Mutating a minibinder against RNA polymerase sigma-E factor

The target is RNA polymerase sigma-E factor from Actinomycetes: MTFDDFVATRLRELLRYATVLSCDPHLAEDIVQEVLIRAQSRWRRIEALGSPQHYVRRMVTNEFLSWRRRRAARDVSVPPDSLGVLAGADRDQITAFDERDAMLARIARLPPRQRAALVLRYYEGLAHAEIAAIMRCSEGTARSHLSRALAALRIETASEAPVATRVGGER

The starting minibinder is: MASEEERAEGSQEVRFFYQLGAYLFPDAFLEGASREDVEEALRFFERVYDDFEDEMSEEQKEAFLRIIRELRRKLQ

Structure prediction before any mutation:
Amino acid sequence: MTFDDFVATRLRELLRYATVLSCDPHLAEDIVQEVLIRAQSRWRRIEALGSPQHYVRRMVTNEFLSWRRRRAARDVSVPPDSLGVLAGADRDQITAFDERDAMLARIARLPPRQRAALVLRYYEGLAHAEIAAIMRCSEGTARSHLSRALAALRIETASEAPVATRVGGER
Amino acid sequence: MASEEERAEGSQEVRFFYQLGAYLFPDAFLEGASREDVEEALRFFERVYDDFEDEMSEEQKEAFLRIIRELRRKLQ
Repeated sequence: MTFDDFVATRLRELLRYATVLSCDPHLAEDIVQEVLIRAQSRWRRIEALGSPQHYVRRMVTNEFLSWRRRRAARDVSVPPDSLGVLAGADRDQITAFDERDAMLARIARLPPRQRAALVLRYYEGLAHAEIAAIMRCSEGTARSHLSRALAALRIETASEAPVATRVGGER
Repeated sequence: MASEEERAEGSQEVRFFYQLGAYLFPDAFLEGASREDVEEALRFFERVYDDFEDEMSEEQKEAFLRIIRELRRKLQ
């Protein structure tokens, strides 16, 4: 498989993956573009490994984690919903976009390392030891990131409950 | 009273993963989907089912098992 064939068949998948990681479609495009430039220069070696899509997805994850360290504090993200597509009052009829945007908003509230652990567990199907190796942490830390990601998703789902006090709050 | 409907809906984490799977793997459900796309989607939905089966409503279990059966059928 040539590099051009790989890009033609995998670009949309890589962009979806990077969008979940970064929670920013423009950052996702930048990450994937940088990764594909690097993959092109190494393509014969990557293809010889037998699973180029998994290898390139790993490069996307690593680039996101590296980029976060350099730029995350500066970029105040502008929500994609501010692109003017919300001009009408007929948002009720855009249910598929509502569900997608709600899902993306929930994952966006996760800390970046928790989000990465969640994606590596469920999208890549990796065991906790493999996740730990990629994230350069202990297996216990990787499990903690994942557990906290799931707990955050559960709390957000139940956010209608009052947040009066944590110690003596009555329901 | 939303209590009756919310208790019938099942786990909200499971709903989240259903939507995430639909976002990540749209090509796996198309006719002529590549074997790799189908295998990746199947791994995702099987992992979620294994991890969350105890928290699923019967409707959520049926939805996931239907997806898993369809993806397995595409591999045969």

All structures and outcomes described here are computational predictions, assessed at the binding interface, and none is a measurement.

1. What happens when the binder takes Y23->N in helix 2? The mutation is predicted to weaken binding. Binder Y23 lies against target R16, V20, R100 and M103, and its backbone hydrogen-bonds to R16. Asparagine keeps only the contacts with R100 and M103, and the binder shifts, suggesting that the large ring is needed to span this patch. The starting design remains the parent sequence, the best design so far and the basis for the next trial.

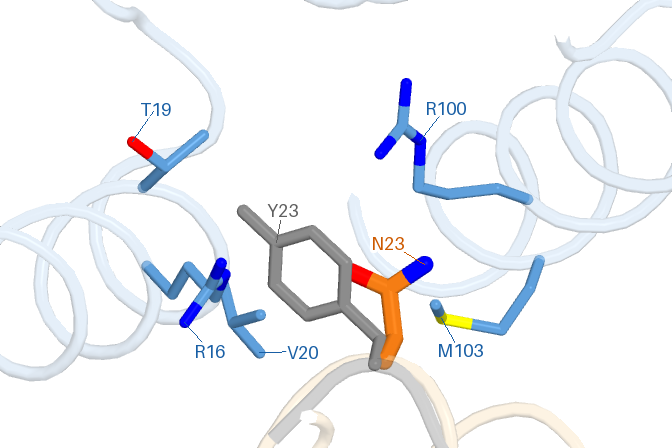
Y23->N beside target R16, V20, R100 and M103, with the old side chain gray, the new one orange and target residues blue. The close-ups each come from a single predicted structure, whose polar contacts are dashed; the text goes by what most predictions agree on, which may be fewer bonds.

2. How does the charge reversal D51->R in helix 3 fare? It is expected to reduce affinity sharply. Binder D51 forms a salt bridge with target R121 and a hydrogen bond with target Y122, whereas the arginine variant cannot be placed reliably on the target. A long, positive side chain probably repels R121 and disturbs the fit against Y122. The parent sequence keeps D51.

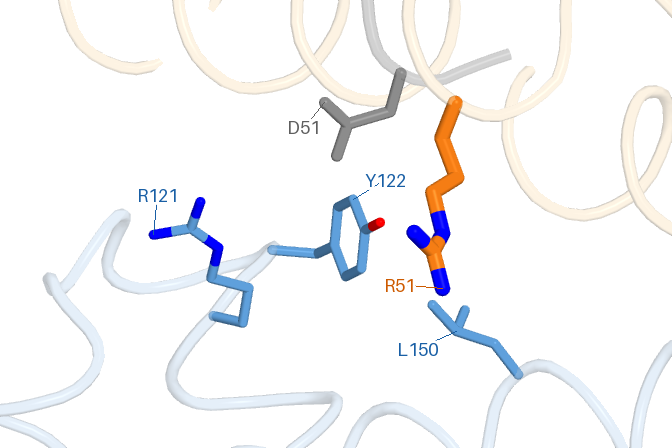
D51->R with target R121, Y122 and L150.

3. What comes of combining F16->D/E36->S/R47->Q? Predicted binding is much weaker, and none of these mutations is kept. In the parent sequence, F16 rests on target M103, R106, I107 and L153, binder E36 grazes target R10 and Q53, and binder R47 lies against target R121 and Y122. The variant has no dependable binding geometry. A charge in the largely hydrophobic site around position 16 is a plausible cause, but the trial does not separate the three mutations.

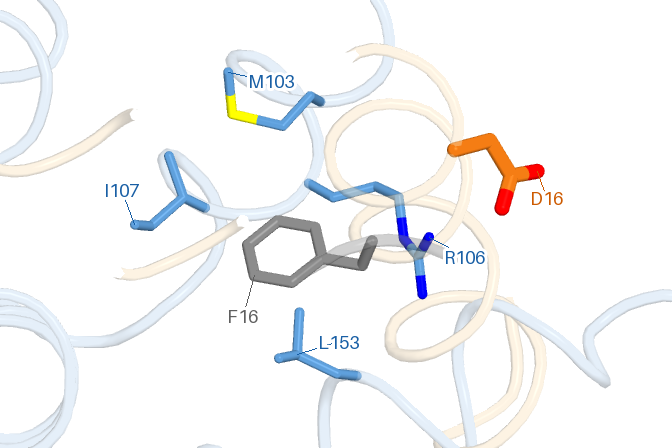
F16->D laid onto the parent sequence's pose, near target M103, R106, I107 and L153.

4. What does L24->Q do in helix 2? It is predicted to weaken binding greatly, so leucine stays. Binder L24 sits against target Y123, and with glutamine the arrangement of the complex becomes uncertain. Leucine offers a nonpolar surface to the tyrosine, while a polar amide probably pays a price for leaving water to occupy the same place.

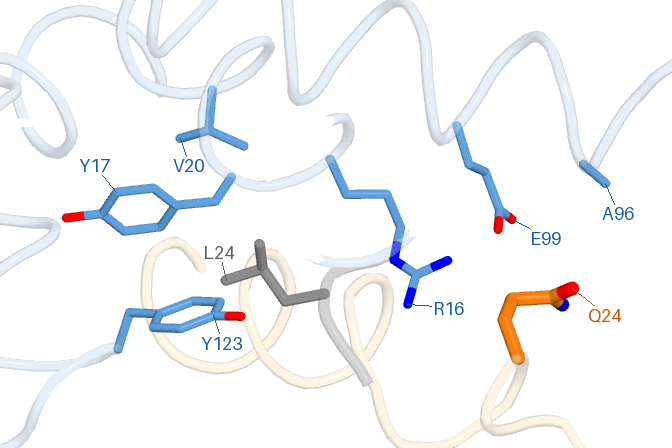
L24->Q superimposed on the parent sequence's pose, with target residues including Y17, V20 and Y123.

5. How does adding a hydroxyl through F17->Y affect the binder? Affinity is expected to fall. Binder F17, on helix 2, nestles among target L118, Y122 and L150. The tyrosine variant gives no trustworthy placement, so its contacts are unknown, but this mostly nonpolar pocket may lack either the room or a hydrogen-bond partner for the hydroxyl. The mutation is dropped.

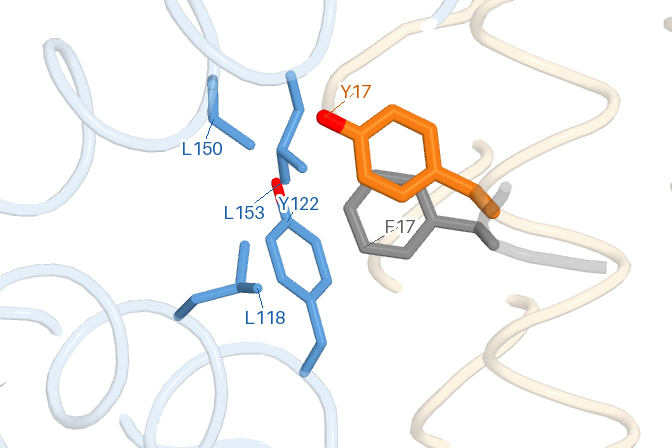
F17->Y among target L118, Y122, L150 and L153.

6. What follows from F16->V in helix 2? It is predicted to strengthen binding greatly, and it enters the parent sequence. Valine retains the phenylalanine's contacts with target R106 and L153 but gives up M103 and I107. Elsewhere, binder Q12 gains a hydrogen bond to target R106, while binder R47 hydrogen-bonds to the backbone of target Y122 and meets G125. The smaller hydrophobic side chain may let both helices settle more favorably.

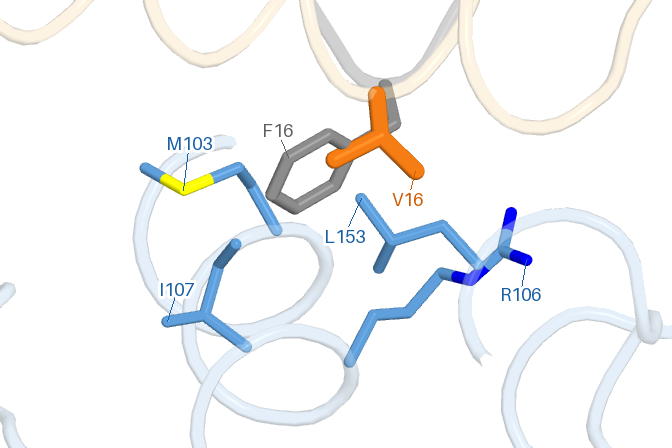
F16->V with target M103, R106, I107 and L153.

7. What is the effect of E13->M in the binder's helix 2? The mutation is expected to enhance affinity and is carried forward. The glutamate touches target L153 and forms a salt bridge with R154. Methionine stays against both and also reaches target L150, so nonpolar contact seems to be worth more here than the charge pair. The gain comes despite the loss of the new hydrogen bonds from binder Q12 and R47, and of the salt bridge from binder D51 to target R121.

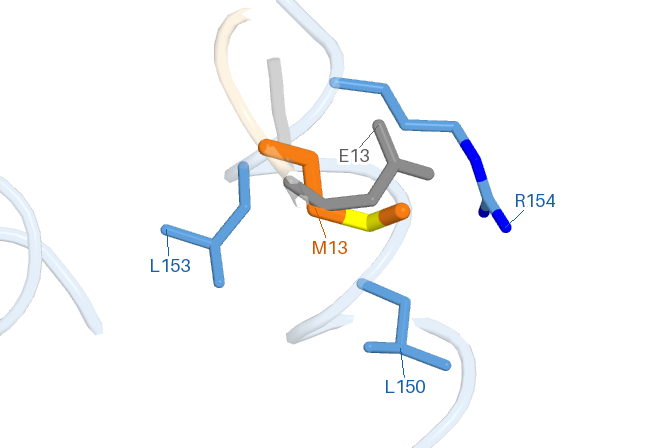
E13->M beside target L150, L153 and R154.

8. Does the shorter acid in E36->D make a difference? Predicted affinity is essentially unchanged. Binder E36, on helix 3, leans on target Q53, whereas aspartate only brushes Q53 and R10. Binder R47 also picks up a contact with target R121. Position 36 appears to lie at the rim of the interface, where length matters little, and the parent sequence retains glutamate.

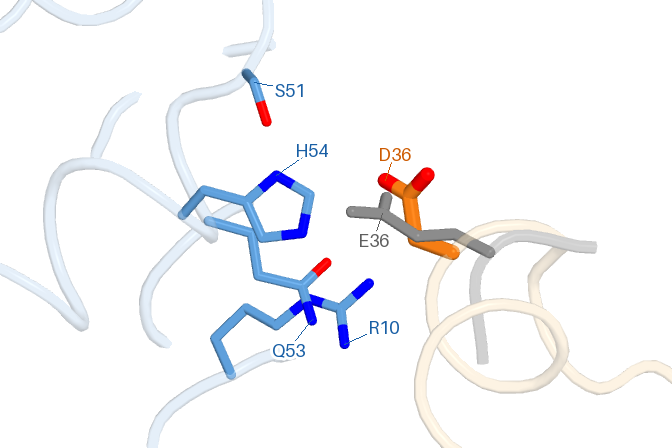
E36->D near target R10, S51, Q53 and H54.

9. How does the binder respond to F44->W in helix 3? A large loss of affinity is predicted, and phenylalanine is retained. Binder F44 rests against target Y122, but the tryptophan variant has no well-defined position on the target. Both side chains are aromatic, so the likely problem is that the larger double ring does not fit the space.

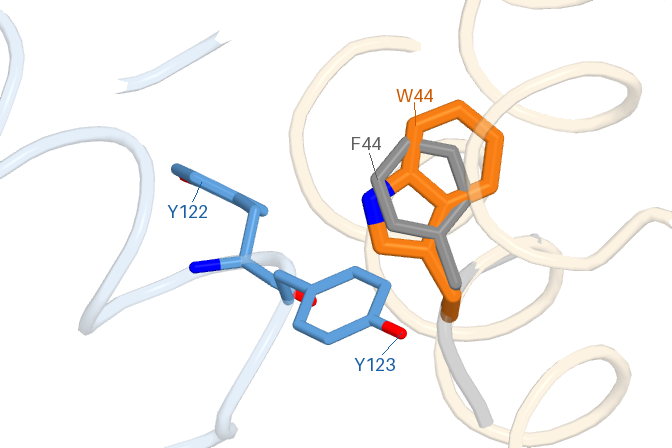
F44->W overlaid on the parent sequence's pose, with target Y122 and Y123.

10. What does P26->E bring to helix 2? It is predicted to strengthen binding and joins the parent sequence. Proline simply touches target R16, while glutamate forms salt bridges with target R12 and R16. Binder R47 also regains its hydrogen bond to the backbone of target Y122. An acid probably suits this position because it faces a positively charged stretch of target helix.

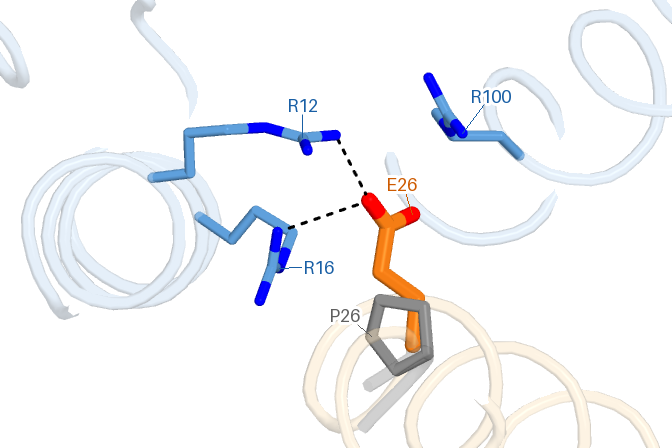
P26->E with target R12, R16 and R100.

11. What about reversing a charge in helix 3 with R47->E? Binding is predicted to stay about the same, so R47 remains. Binder R47 sits near the like charge of target R121, but it hydrogen-bonds to the backbone of target Y122 and touches G125. Glutamate trades these for a salt bridge with R121 while staying against Y122, and binder Q19 no longer lies against target E99. The gains and losses appear to cancel.

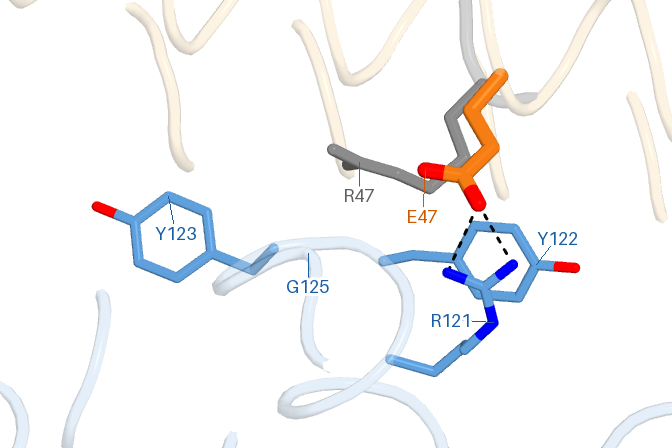
R47->E beside target R121, Y122, Y123 and G125.

12. Where does F25->N in helix 2 lead? Made alone in this parent sequence, it is expected to reduce affinity severely and is not adopted. Binder F25 lies against target Y123, and the prediction for the variant does not settle on a credible complex. Losing the ring may remove support that this particular arrangement of neighboring side chains depends on.

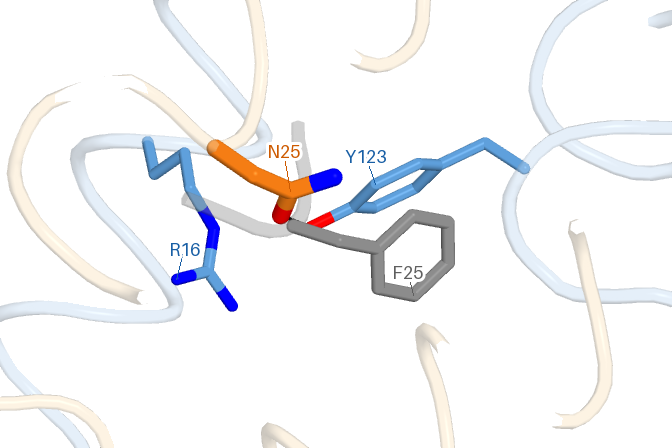
F25->N with target R16 and Y123.

13. Does shortening an amide with Q12->N matter? Expected affinity holds roughly level. Binder Q12, on helix 2, touches target E156, and asparagine keeps that contact and adds a hydrogen bond to it. Binder E36 also gains a salt bridge with target R10. These polar links may add little because water competes for them at the edge of the site. The parent sequence keeps Q12.

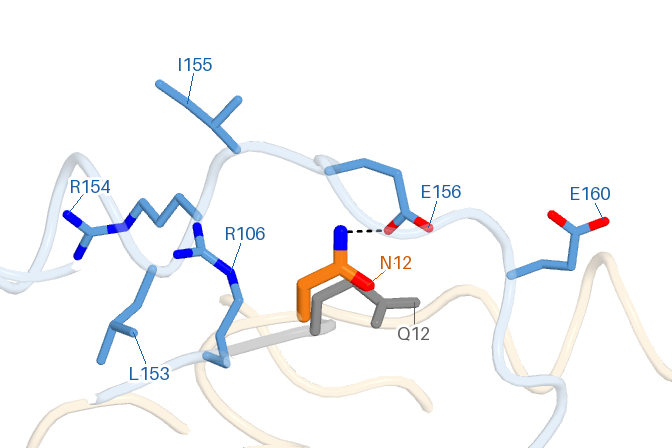
Q12->N near target residues including R106, L153, R154 and E156.

14. How does Q19->R in helix 2 turn out? It is predicted to weaken binding and is set aside. Binder Q19 lies against target E99 and M103 and hydrogen-bonds to E99. Arginine touches the same residues and forms a salt bridge with E99, while binder R47 comes against target R121. The contacts do not explain the loss, which shows that a new salt bridge is no guarantee of a gain.

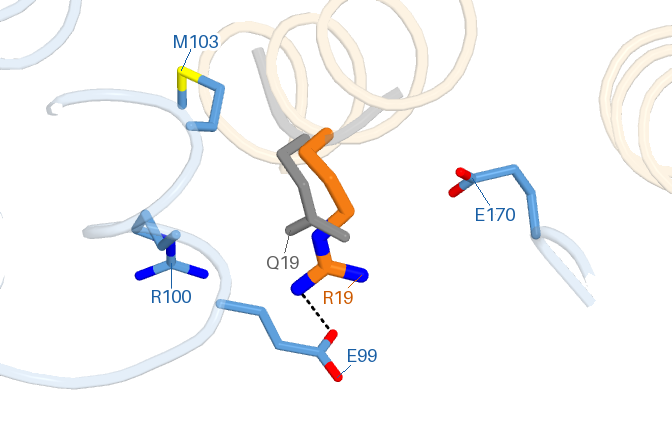
Q19->R with target E99, R100, M103 and E170.

15. What happens with F17->L/F25->N/K61->R together? The combination is expected to enhance affinity, and all three mutations pass into the parent sequence. Binder L17 keeps the contact with target L118 but lets go of Y122 and L150. Binder N25 touches target Y123 as the phenylalanine did, and position 61, on helix 4, has no lasting target contact before or after. Target Y123 gains a hydrogen bond from the backbone of binder L24, a contact with binder F44, and a hydrogen bond to its own backbone from binder R47. Since F25->N alone was so damaging, its effect evidently depends on context. The smaller L17 may allow a rearrangement around Y123, but no single mutation can be credited.

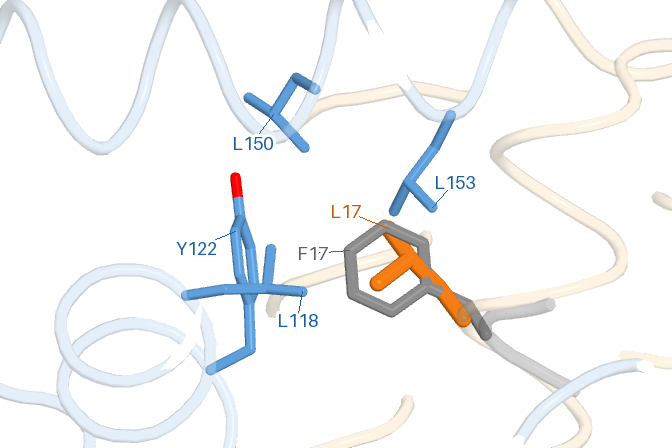
F17->L among target L118, Y122, L150 and L153.

16. What does an aromatic ring do in helix 2 when introduced by E26->Y? It is predicted to weaken binding drastically, so E26 stays. Binder E26 lies against target R16 and forms a salt bridge with it, while the tyrosine variant cannot be positioned with any certainty. Losing the charge probably contributes. Because uncharged proline was tolerated in earlier designs, the bulk of the ring may matter too.

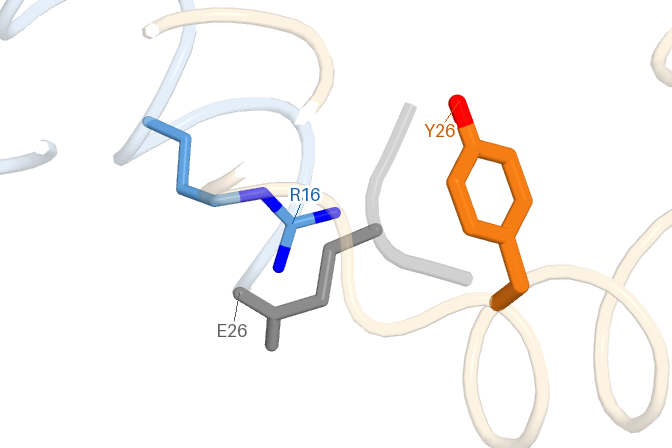
E26->Y laid onto the parent sequence's pose, beside target R16.

17. How does E36->H in helix 3 compare? No appreciable change in affinity is expected, and the mutation is not taken up. Binder E36 now only skims target S51, Q53 and H54, and histidine makes similarly faint contact with Q53 and H54. Together with the aspartate result, this suggests that the position contributes little.

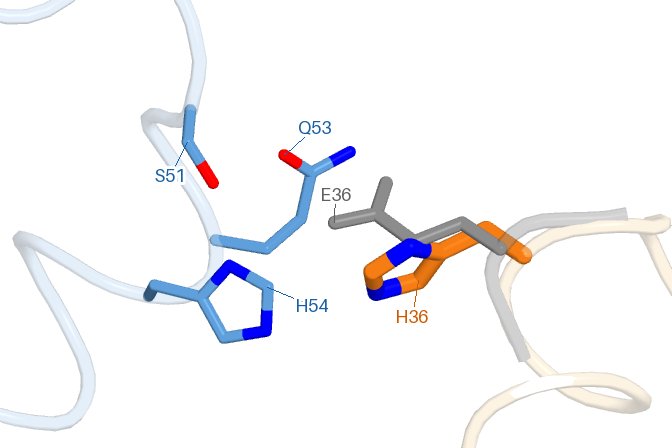
E36->H near target S51, Q53 and H54.

18. What does the extra carbon of V16->I change in helix 2? Predicted binding is much the same, and valine stays. Binder V16 contacts target R106, I107 and L153, and isoleucine extends this to M103. Binder E40 also gains a hydrogen bond to target Q53. The site seems to accept either branched aliphatic side chain, with no clear reward for the added contact.

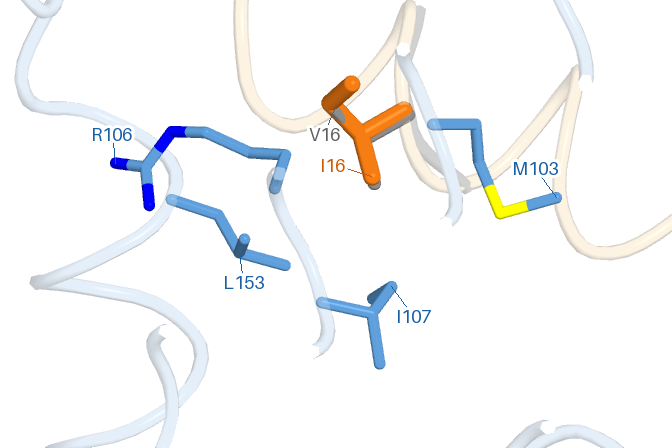
V16->I with target M103, R106, I107 and L153.

The best design overall comes from trial 15. It carries E13->M/F16->V/F17->L/F25->N/P26->E/K61->R and is predicted to bind far more strongly than the starting design.

Its sequence is: MASEEERAEGSQMVRVLYQLGAYLNEDAFLEGASREDVEEALRFFERVYDDFEDEMSEEQREAFLRIIRELRRKLQ

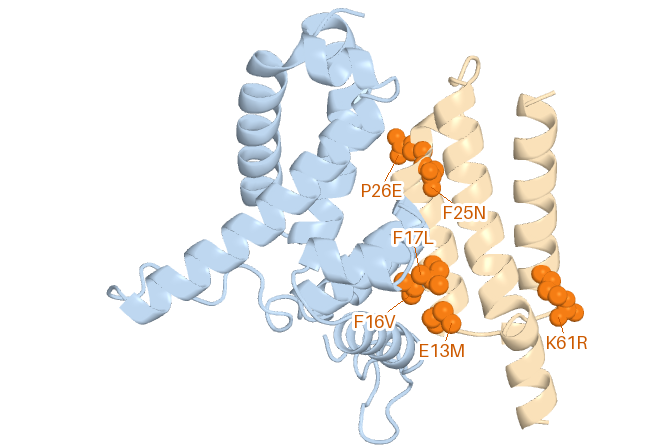
The whole final complex, with the target pale blue, the binder pale orange and side chains that differ from the start as orange spheres.

What, then, does this target want from a binder? The predictions favor a hydrophobic face on helix 2, made largely of aliphatic side chains. Methionine suits binder position 13, against target L150, L153 and R154, and valine or isoleucine suits position 16, against target R106, I107 and L153. Binder L17 meets target L118, binder L20 and Y23 cover target V20 and M103, and binder L24 lies against target Y123. Acids at binder positions 26 and 27 pair with target R16.

On helix 3, the favored design surrounds target Y122 with binder F44, R47, V48, D51 and F52, and D51 also pairs with target R121. Binder D37, E40 and E55 form salt bridges with target R10, R57 and R154, respectively, though no trial tests them. Binder positions 12, 36 and 47 tolerate the single mutations tried.

The predictions argue against asparagine at binder position 23, glutamine at 24, tyrosine at 17 or 26, tryptophan at 44 and arginine at 19 or 51. Asparagine at 25 is favored only in the company of L17 and R61. Overall, they favor side chains of fitting size and polarity over added bulk or extra polar links at the rim.